Nanobody variants against a PqqD family protein

Target, a PqqD family protein from the Terrabacteria group: MKLKSSFVTHNTDAEHVMISVDSQAFSGLVRSNSTAAYIVEMLKAGATESQLVGACLERYEVDELEAQAGVAYVLEMLRAIDALDE

Starting nanobody, numbered sequentially along the chain: EVQLVESGGGLVQPGRSLTLSCAASGFTVSTSNMGWYRQAPGKQRELVALIMPMFELLADSVKGRFTISRDNAKNSIYLQMNSLRPEDTALYYCAKVVNLDSFSSSDDYFYWGQGTQVTVSS

The two are predicted to dock like this:
């Protein structure tokens, strides 16, 4: 699965935002926390759900159930705004 | 039992600010998908802002002017509305979003408050 190229991200130390550059997909601003932004950045190159979970386990102090729930939640949100190529 | 109580609406001049509040009971706000919708006379209810555990969404019409926030201790969400315009005049509803399959205002997927009126007029 991969983030659609019509979605552009901007990440700074203070803020993580995403917008659609194609007006047909989504018309609005999405702000995220740093964890969600990390998952979204990995999806730019493409990743499986298992790869996303593994990356979160290496980066954060969380157990596997917490990482799985967090990844599933981010994917659910991205699907709701039609931001994923699967 | 899910309840949502909006407050903070009123009549204000263009360019002024208002803060809307939504007190929730029957569920935990910090782990829920919640938001603000508005309905102007003769129009469909539209999304204004959502706050979720890892995300905030702002509609294009309000980005840069409105912010959404949460106070977990008060089990409440807020909409800070700055630089108000006459086009922001509407009945503002707090919502709990049950299903993320659609951001549309389907009653089957939402719990709604009673609404609080915001009127922006000279």
């Amino acid at each position: 699965m991969k983030l659609k190229s019509s979605f552009v991200t901007h990440n700074t130390d203070a803020e993580h935002v995403m917008i659609s550059v194609d007006s047909q997909a989504f018309s609005g601003l999405v702000r995220s926390n740093s964890t969600a932004a990390y998952i979204v950045e990995m999806l730019k190159a493409g990743a499986t759900e298992s790869q996303l979970v593994g990356a979160c386990l290496e980066r954060y102090e969380v157990d596997e159930l917490e990482a799985q729930a967090g990844v599933a939640y981010v994917l659910e949100m991205l699907r709701a705004i039609d931001a994923l190529d699967e | 039992e899910v309840q949502l109580v909006e407050s903070g609406g009123g009549l204000v001049q263009p360019g002024r600010s208002l803060t809307l509040s939504c007190a929730a009971s029957g569920f935990t706000v910090s782990t829920s998908n919640m938001g603000w919708y508005r309905q102007a006379p003769g129009k469909q209810r539209e999304l204004v802002a959502l706050i979720m555990p890892m995300f905030e969404l702002l509609a294009d019409s309000v980005k840069g002017r409105f912010t959404i926030s949460r106070d977990n201790a008060k089990n409440s969400i807020y909409l800070q509305m700055n630089s108000l315009r006459p086009e922001d005049t509407a009945l503002y509803y707090c919502a709990k979003v049950v299903n993320l399959d659609s951001f549309s205002s389907s009653d089957d997927y939402f719990y709604w408050g009673q609404g609080t009126q915001v009127t922006v007029s000279s």

All structures and binding outcomes described here were computed, and none was measured experimentally.

1. The first candidate carried phenylalanine in place of Leu57, a residue in the binder's CDR2 loop that rested against target Phe26 and Val30. With this replacement installed, the nanobody was predicted to be a far inferior binder, and the starting sequence remained the working design. No reliable bound arrangement emerged. The rigid ring may have been too bulky for the space that leucine occupied.

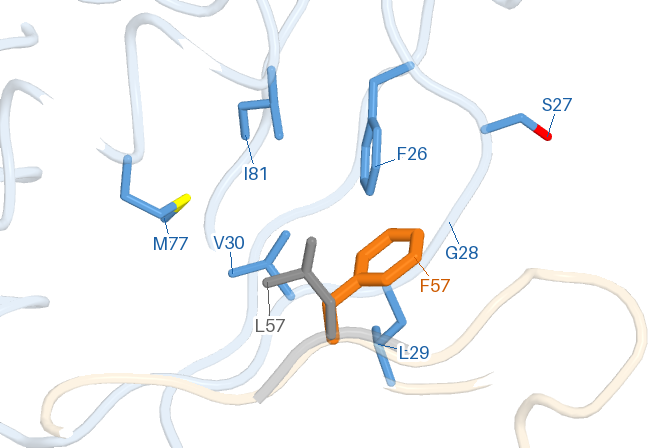
Phenylalanine (orange) in place of Leu57 (gray), overlaid on the earlier pose, with target residues including Phe26 and Val30 in blue. Throughout, dashed lines are the polar contacts of just the one model drawn; the text counts only contacts that most of the models share.

2. Methionine was put in place of Glu56 in CDR2, which formed a backbone hydrogen bond and a salt bridge with target Arg31. Given this replacement, binding was expected to be greatly diminished, and glutamate was kept. The candidate could not be placed on the target with confidence, plausibly because a neutral side chain cannot pair with the charge of arginine.

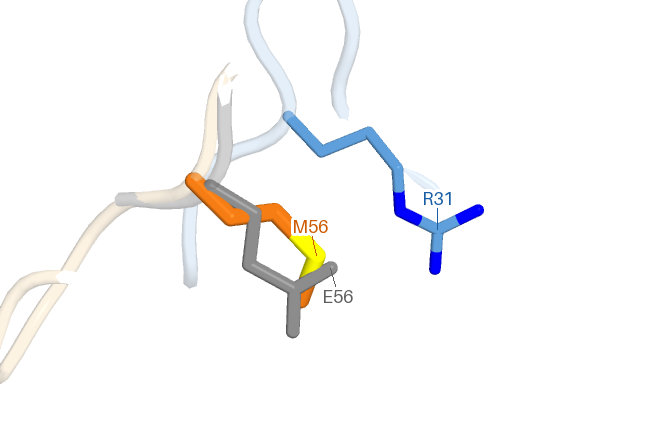
Methionine in place of Glu56, overlaid on the earlier pose beside target Arg31.

3. This candidate combined leucine in place of binder Asn33 (CDR1) with histidine in place of Pro53 (CDR2). Both original residues lay against target Tyr73, and the asparagine also hydrogen-bonded to it. The prediction was a severe impairment, and neither replacement was retained. The binding geometry was uncertain, and the effects of the two changes could not be separated.

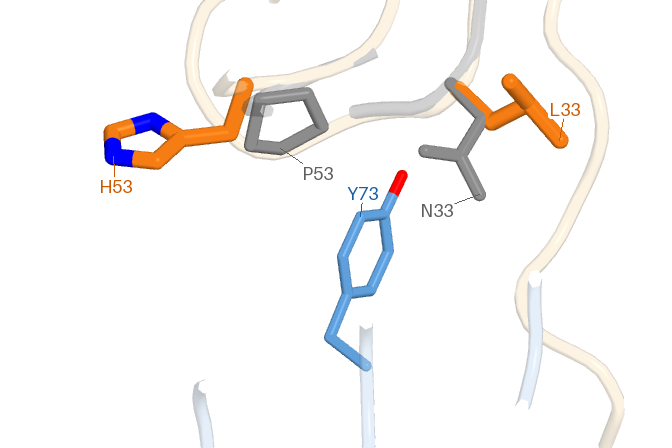
Leucine and histidine in place of binder Asn33 and Pro53, overlaid on the earlier pose beside target Tyr73.

4. Arginine was introduced alone in place of Pro53, which contacted target Tyr73. The arginine form was predicted to perform far better than the working design and succeeded it. Arg53 stayed against Tyr73 and added a hydrogen bond to it through the binder backbone. Elsewhere, binder Leu58 gained contact with target Leu29, while binder Asn33 lost its hydrogen bond to Tyr73. Proline has no amide hydrogen and restricts the chain, so its removal may have mattered as much as the new side chain.

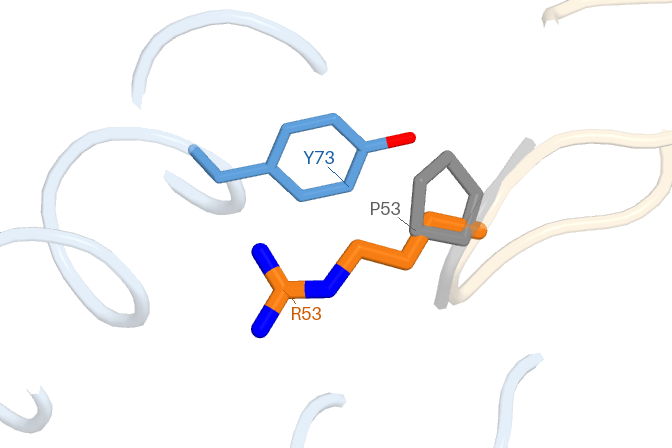
Arginine in place of Pro53, with target Tyr73.

5. Lysine in place of Ala59 (CDR2) was paired with aspartate in place of Leu100 (CDR3). The original residues only grazed target Gly28 and Glu76, respectively. With both installed, the nanobody was modelled as a much poorer binder, and the pair was dropped. Lys59 lightly brushed target Phe26, Ser27 and Gly28, and Asp100 just reached Ala80. These sparse contacts did not explain the loss, although repulsion between Asp100 and target Glu76 was one possibility.

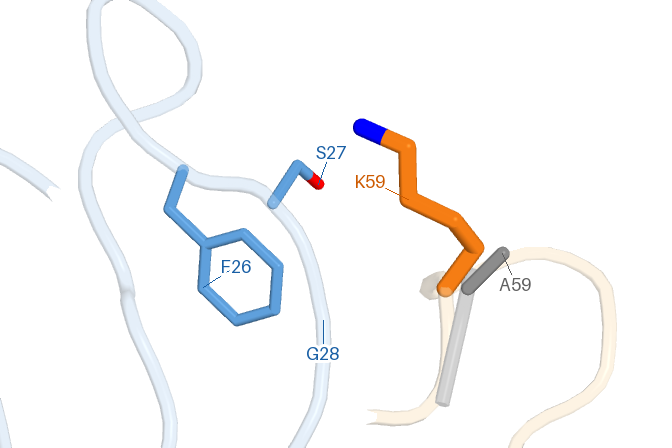
Lysine in place of Ala59, with target Phe26, Ser27 and Gly28.

6. The next candidate had isoleucine in place of Leu100, which made marginal contact with target Glu76. Expected binding was essentially unaltered, and leucine stayed. Ile100 made similarly faint contact with target Met77 and Ala80, consistent with a conservative exchange at the edge of the interface.

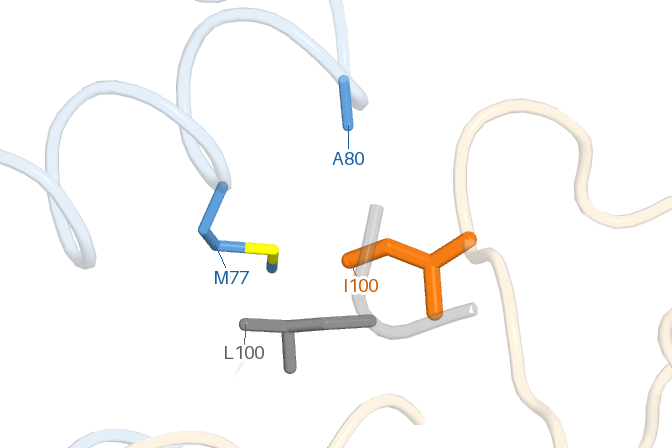
Isoleucine in place of Leu100 near target Met77 and Ala80, with the earlier binder overlaid on the new pose.

7. Tyrosine was tried in place of Glu56, whose backbone was hydrogen-bonded to that of target Arg31. The computed result was a large impairment, so the working design was unchanged. No dependable complex was obtained. Tyrosine, like methionine, removed the negative charge beside Arg31, suggesting that this position contributed more than its backbone.

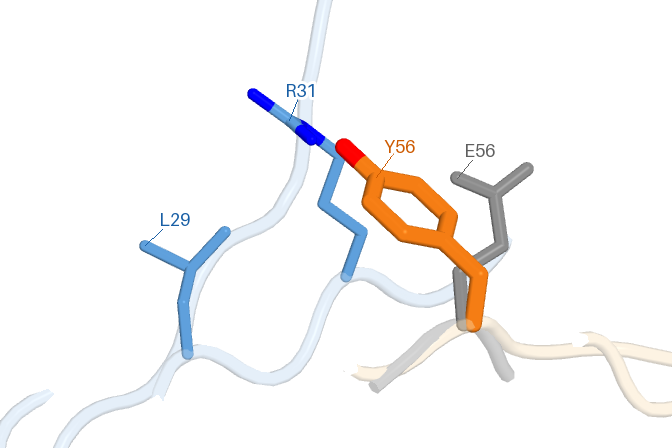
Tyrosine in place of Glu56, overlaid on the earlier pose beside target Leu29 and Arg31.

8. Methionine was put in place of Phe103, a CDR3 residue lying against target Met77 and Ala80. The methionine form was predicted to perform on a par with the working design and was not adopted. Met103 only skimmed Ala80, which implied that close aromatic packing here was not essential.

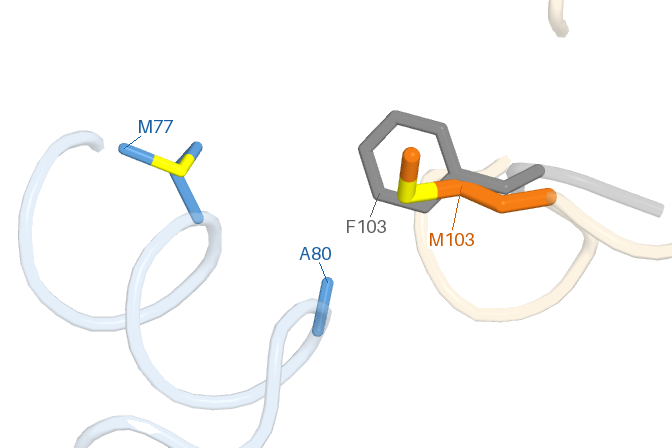
Methionine in place of Phe103, with target Met77 and Ala80.

9. This candidate carried arginine in place of Ser104, a CDR3 residue with no consistent target contact. With arginine installed, the nanobody was predicted to be a superior binder and became the working design. Arg104 hydrogen-bonded to the backbone of target Ala25 and Ala80. Its length probably let it reach carbonyl groups inaccessible to serine, bridging a target loop and helix.

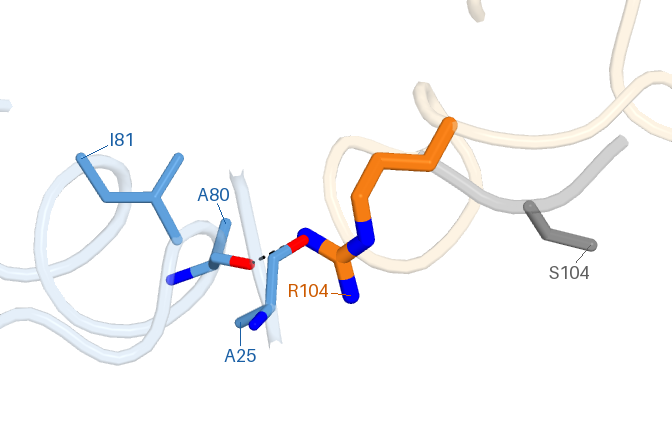
Arginine in place of Ser104 near target Ala25, Ala80 and Ile81, with the earlier binder overlaid on the new pose.

10. Leucine was introduced in place of Met54 in CDR2. The methionine nestled among target Asn33, Thr35, Ala36, Tyr73 and Val74 and shared a backbone hydrogen bond with that asparagine. Given leucine, binding was expected to be sharply diminished, and methionine was retained. Leu54 preserved the backbone bond but packed against Tyr73 alone. The shorter, branched side chain apparently could not follow flexible methionine into the space between the target helices.

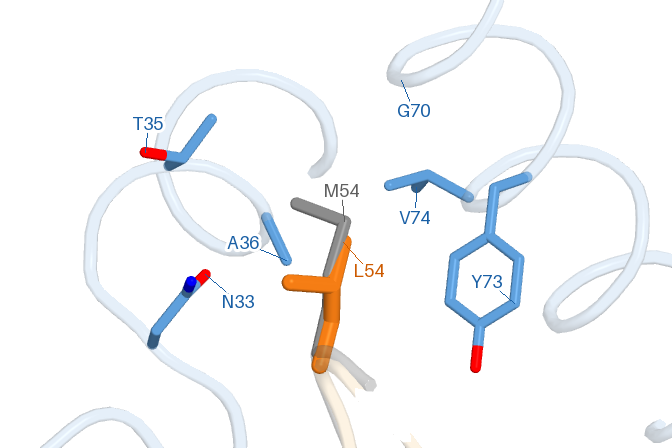
Leucine in place of Met54, with target Asn33, Thr35, Ala36, Gly70, Tyr73 and Val74.

11. Tryptophan in place of Glu56 was combined with methionine in place of Leu57. Glu56 held target Arg31 through a backbone bond and a salt bridge, while Leu57 contacted target Phe26 and Val30. A large impairment was predicted, and both replacements were discarded. Trp56 kept the backbone bond and lay against Arg31 and Ser32, and Met57 added target Met77 and Ile81 to the contacts of leucine. The lost salt bridge may have outweighed the extra packing, although the effect of Met57 was not isolated.

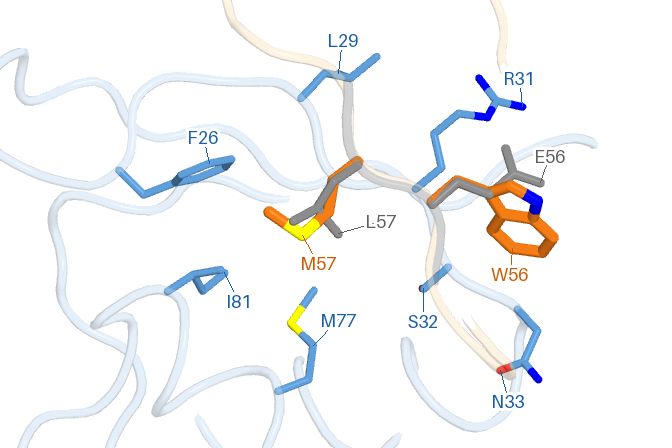
Tryptophan and methionine in place of Glu56 and Leu57, with target residues including Phe26, Arg31, Ser32, Met77 and Ile81.

12. This candidate had leucine in place of Phe55 (CDR2) and arginine in place of Leu100. Phe55 was surrounded by target Val30, Ser32, Ala36, Tyr73, Val74 and Met77, and Leu100 leaned on target Glu76. The double form was computed to perform far worse than the working design and was set aside. Its position on the target was unresolved. Leucine may have underfilled the largely hydrophobic pocket, but a contribution from Arg100 could not be excluded.

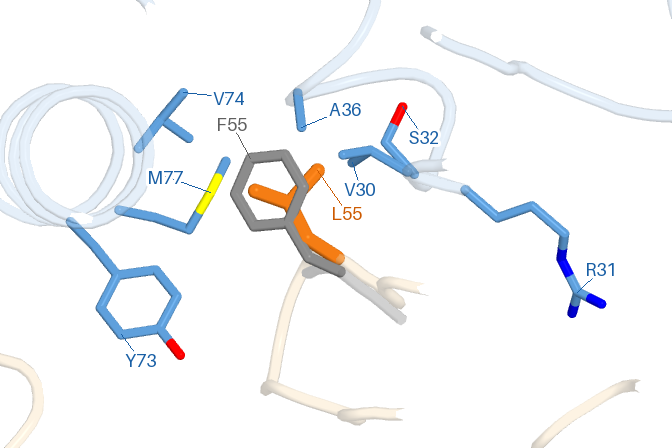
Leucine in place of Phe55, with target residues including Val30, Ala36, Tyr73, Val74 and Met77.

13. Tyrosine in place of Leu58 (CDR2) was paired with isoleucine in place of Leu100. Leu58 met target Leu29 through both packing and a backbone hydrogen bond, and Leu100 contacted target Glu76. With the pair installed, the nanobody was predicted to be a better binder, and both entered the working design. Tyr58 kept the interactions with Leu29, while Ile100 rested on target Glu76 and Met77. Because isoleucine alone had been neutral in an earlier background, tyrosine was the likelier contributor, perhaps by laying a broader surface over the target strand.

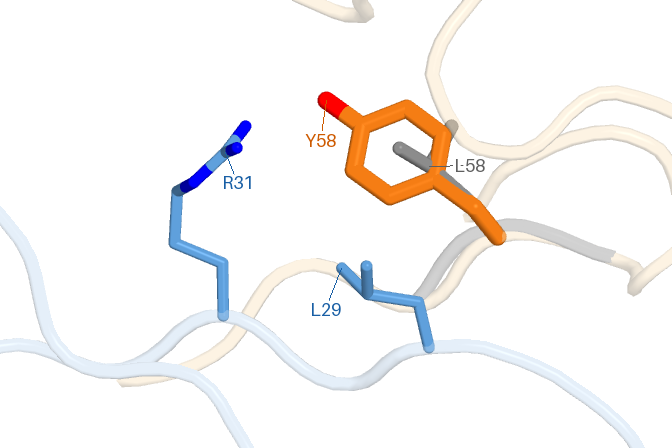
Tyrosine in place of Leu58, with target Leu29 and Arg31.

14. Asparagine was put in place of Phe55, whose ring occupied the pocket lined by target Val30, Ser32, Ala36, Tyr73, Val74 and Met77. Given this replacement, binding was expected to be much weaker, and phenylalanine stayed. No convincing binding mode was found. A small polar amide probably could neither fill the pocket nor satisfy its hydrogen-bonding groups there.

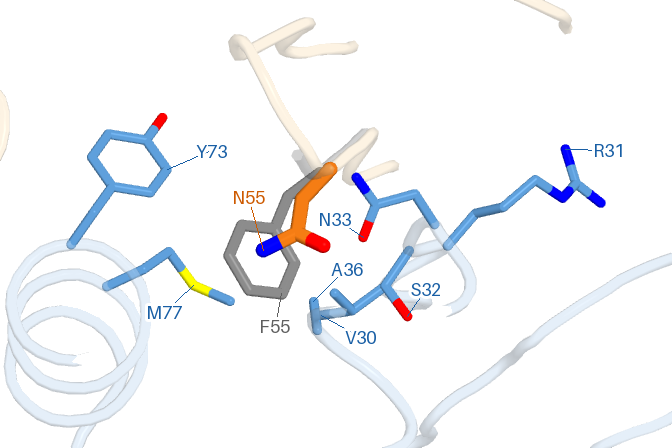
Asparagine in place of Phe55, overlaid on the earlier pose among target residues including Val30, Ser32, Ala36, Tyr73 and Met77.

15. In CDR3, histidine in place of Ile100 was combined with tyrosine in place of Asp101. Ile100 contacted target Glu76 and Met77, whereas Asp101 scarcely reached target Ala80. The prediction was no appreciable change, and the pair was not carried forward. His100 kept only the Glu76 contact, while Tyr101 both touched and hydrogen-bonded to Glu76. The gains and losses may have cancelled, or this edge may have contributed little.

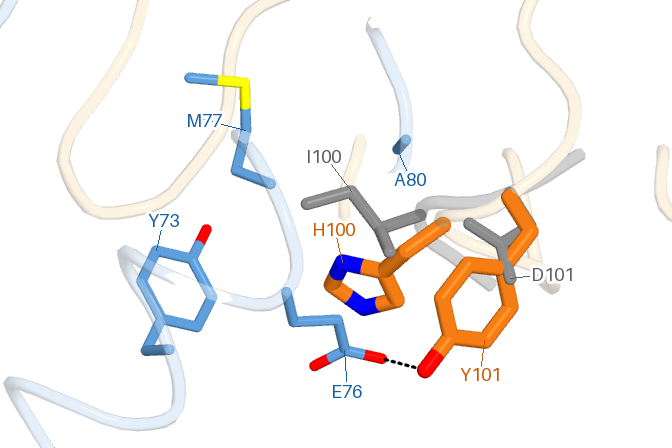
Histidine and tyrosine in place of Ile100 and Asp101, with target Tyr73, Glu76, Met77 and Ala80.

16. Leucine in place of Met54 was paired with methionine in place of Arg104. Met54 sat among target Asn33, Thr35, Ala36, Tyr73 and Val74, while Arg104 touched target Ala25 and hydrogen-bonded to the Ala80 backbone. This form was predicted to perform worse than the working design and was not kept. Leu54 again retained the backbone bond to target Asn33 but packed only against Tyr73. Met104 lay against target Phe26 and made no hydrogen bond. Candidate 10 suggested that leucine could account for the decline, leaving the role of Met104 uncertain.

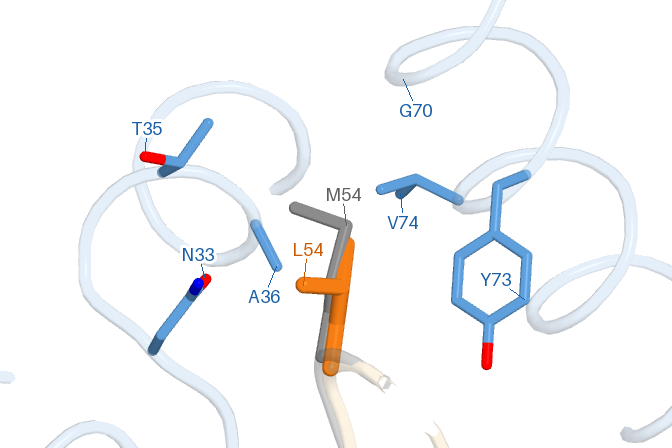
Leucine in place of Met54, among target Asn33, Thr35, Ala36, Gly70, Tyr73 and Val74.

17. Valine was tried in place of Tyr58, which covered target Leu29 and bonded to its backbone. With valine installed, the nanobody was modelled as an inferior binder, and tyrosine was retained. Val58 kept the backbone bond but lost the packing, probably because it was too short to lie across Leu29.

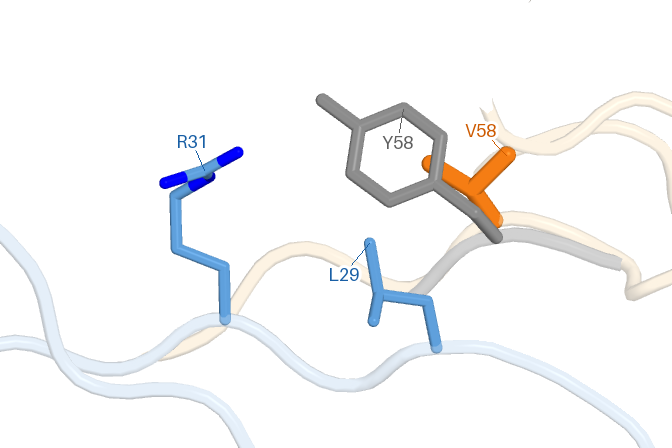
Valine in place of Tyr58, with target Leu29 and Arg31.

18. Glutamine was introduced in place of Tyr58, the packing and backbone partner of target Leu29. Given glutamine, binding was expected to be diminished, and the working design stood. Gln58 preserved both interactions, so the contacts alone did not explain the result. A flexible polar side chain may have been a poorer match for leucine than an aromatic face.

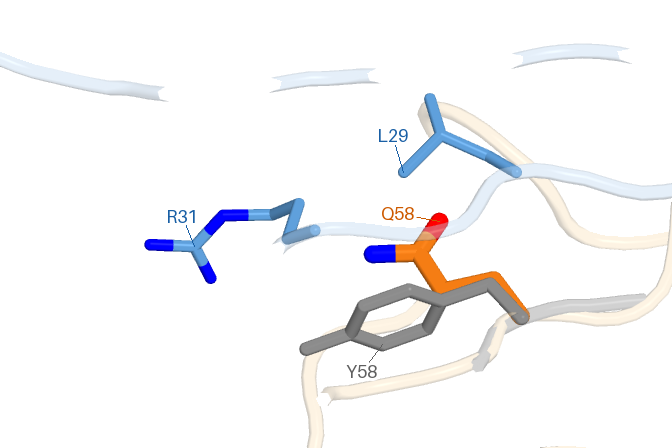
Glutamine in place of Tyr58, with target Leu29 and Arg31.

Candidate 13 ranked best overall and was predicted to bind far better than the starting nanobody. It carried arginine in place of Pro53, tyrosine in place of Leu58, isoleucine in place of Leu100 and arginine in place of Ser104.

Final sequence: EVQLVESGGGLVQPGRSLTLSCAASGFTVSTSNMGWYRQAPGKQRELVALIMRMFELYADSVKGRFTISRDNAKNSIYLQMNSLRPEDTALYYCAKVVNIDSFRSSDDYFYWGQGTQVTVSS

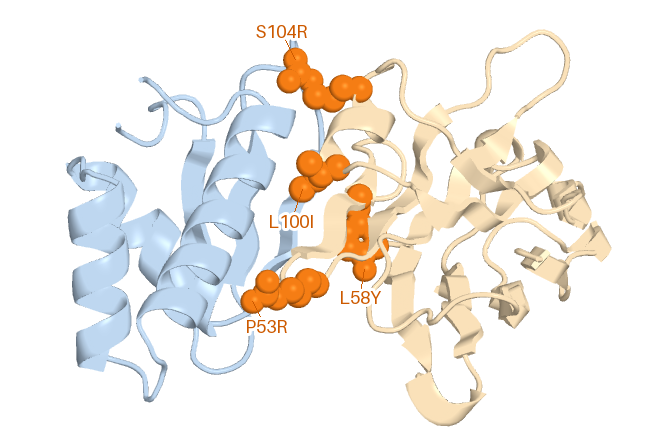
The whole final complex, with the target in pale blue, the binder in pale orange and the side chains that differ from the start as orange spheres.

The predictions favored a binder whose CDR2 ran along the target strand, with positions 54, 56 and 58 and framework Asp60 pairing backbone to backbone with target Asn33, Arg31, Leu29 and Ser27. They favored flexible methionine at 54 and aromatic phenylalanine at 55, both seated against target Ala36, Tyr73 and Val74. Next came glutamate at 56 opposite target Arg31, leucine at 57 against Phe26 and Val30, and tyrosine at 58 over Leu29. Arginine was preferred to proline at 53, where the backbone could then bond to target Tyr73, and to serine at 104, where the side chain reached the target backbone at Ala80.

CDR3 positions 100 and 103 tolerated conservative hydrophobic exchanges, although aspartate and arginine at 100 appeared only in poorly ranked pairs. The changes that the predictions most clearly disfavored were branched leucine at 54, a small polar residue at 55, loss of the negative charge at 56, a phenyl ring at 57, and valine or glutamine in place of the ring at 58.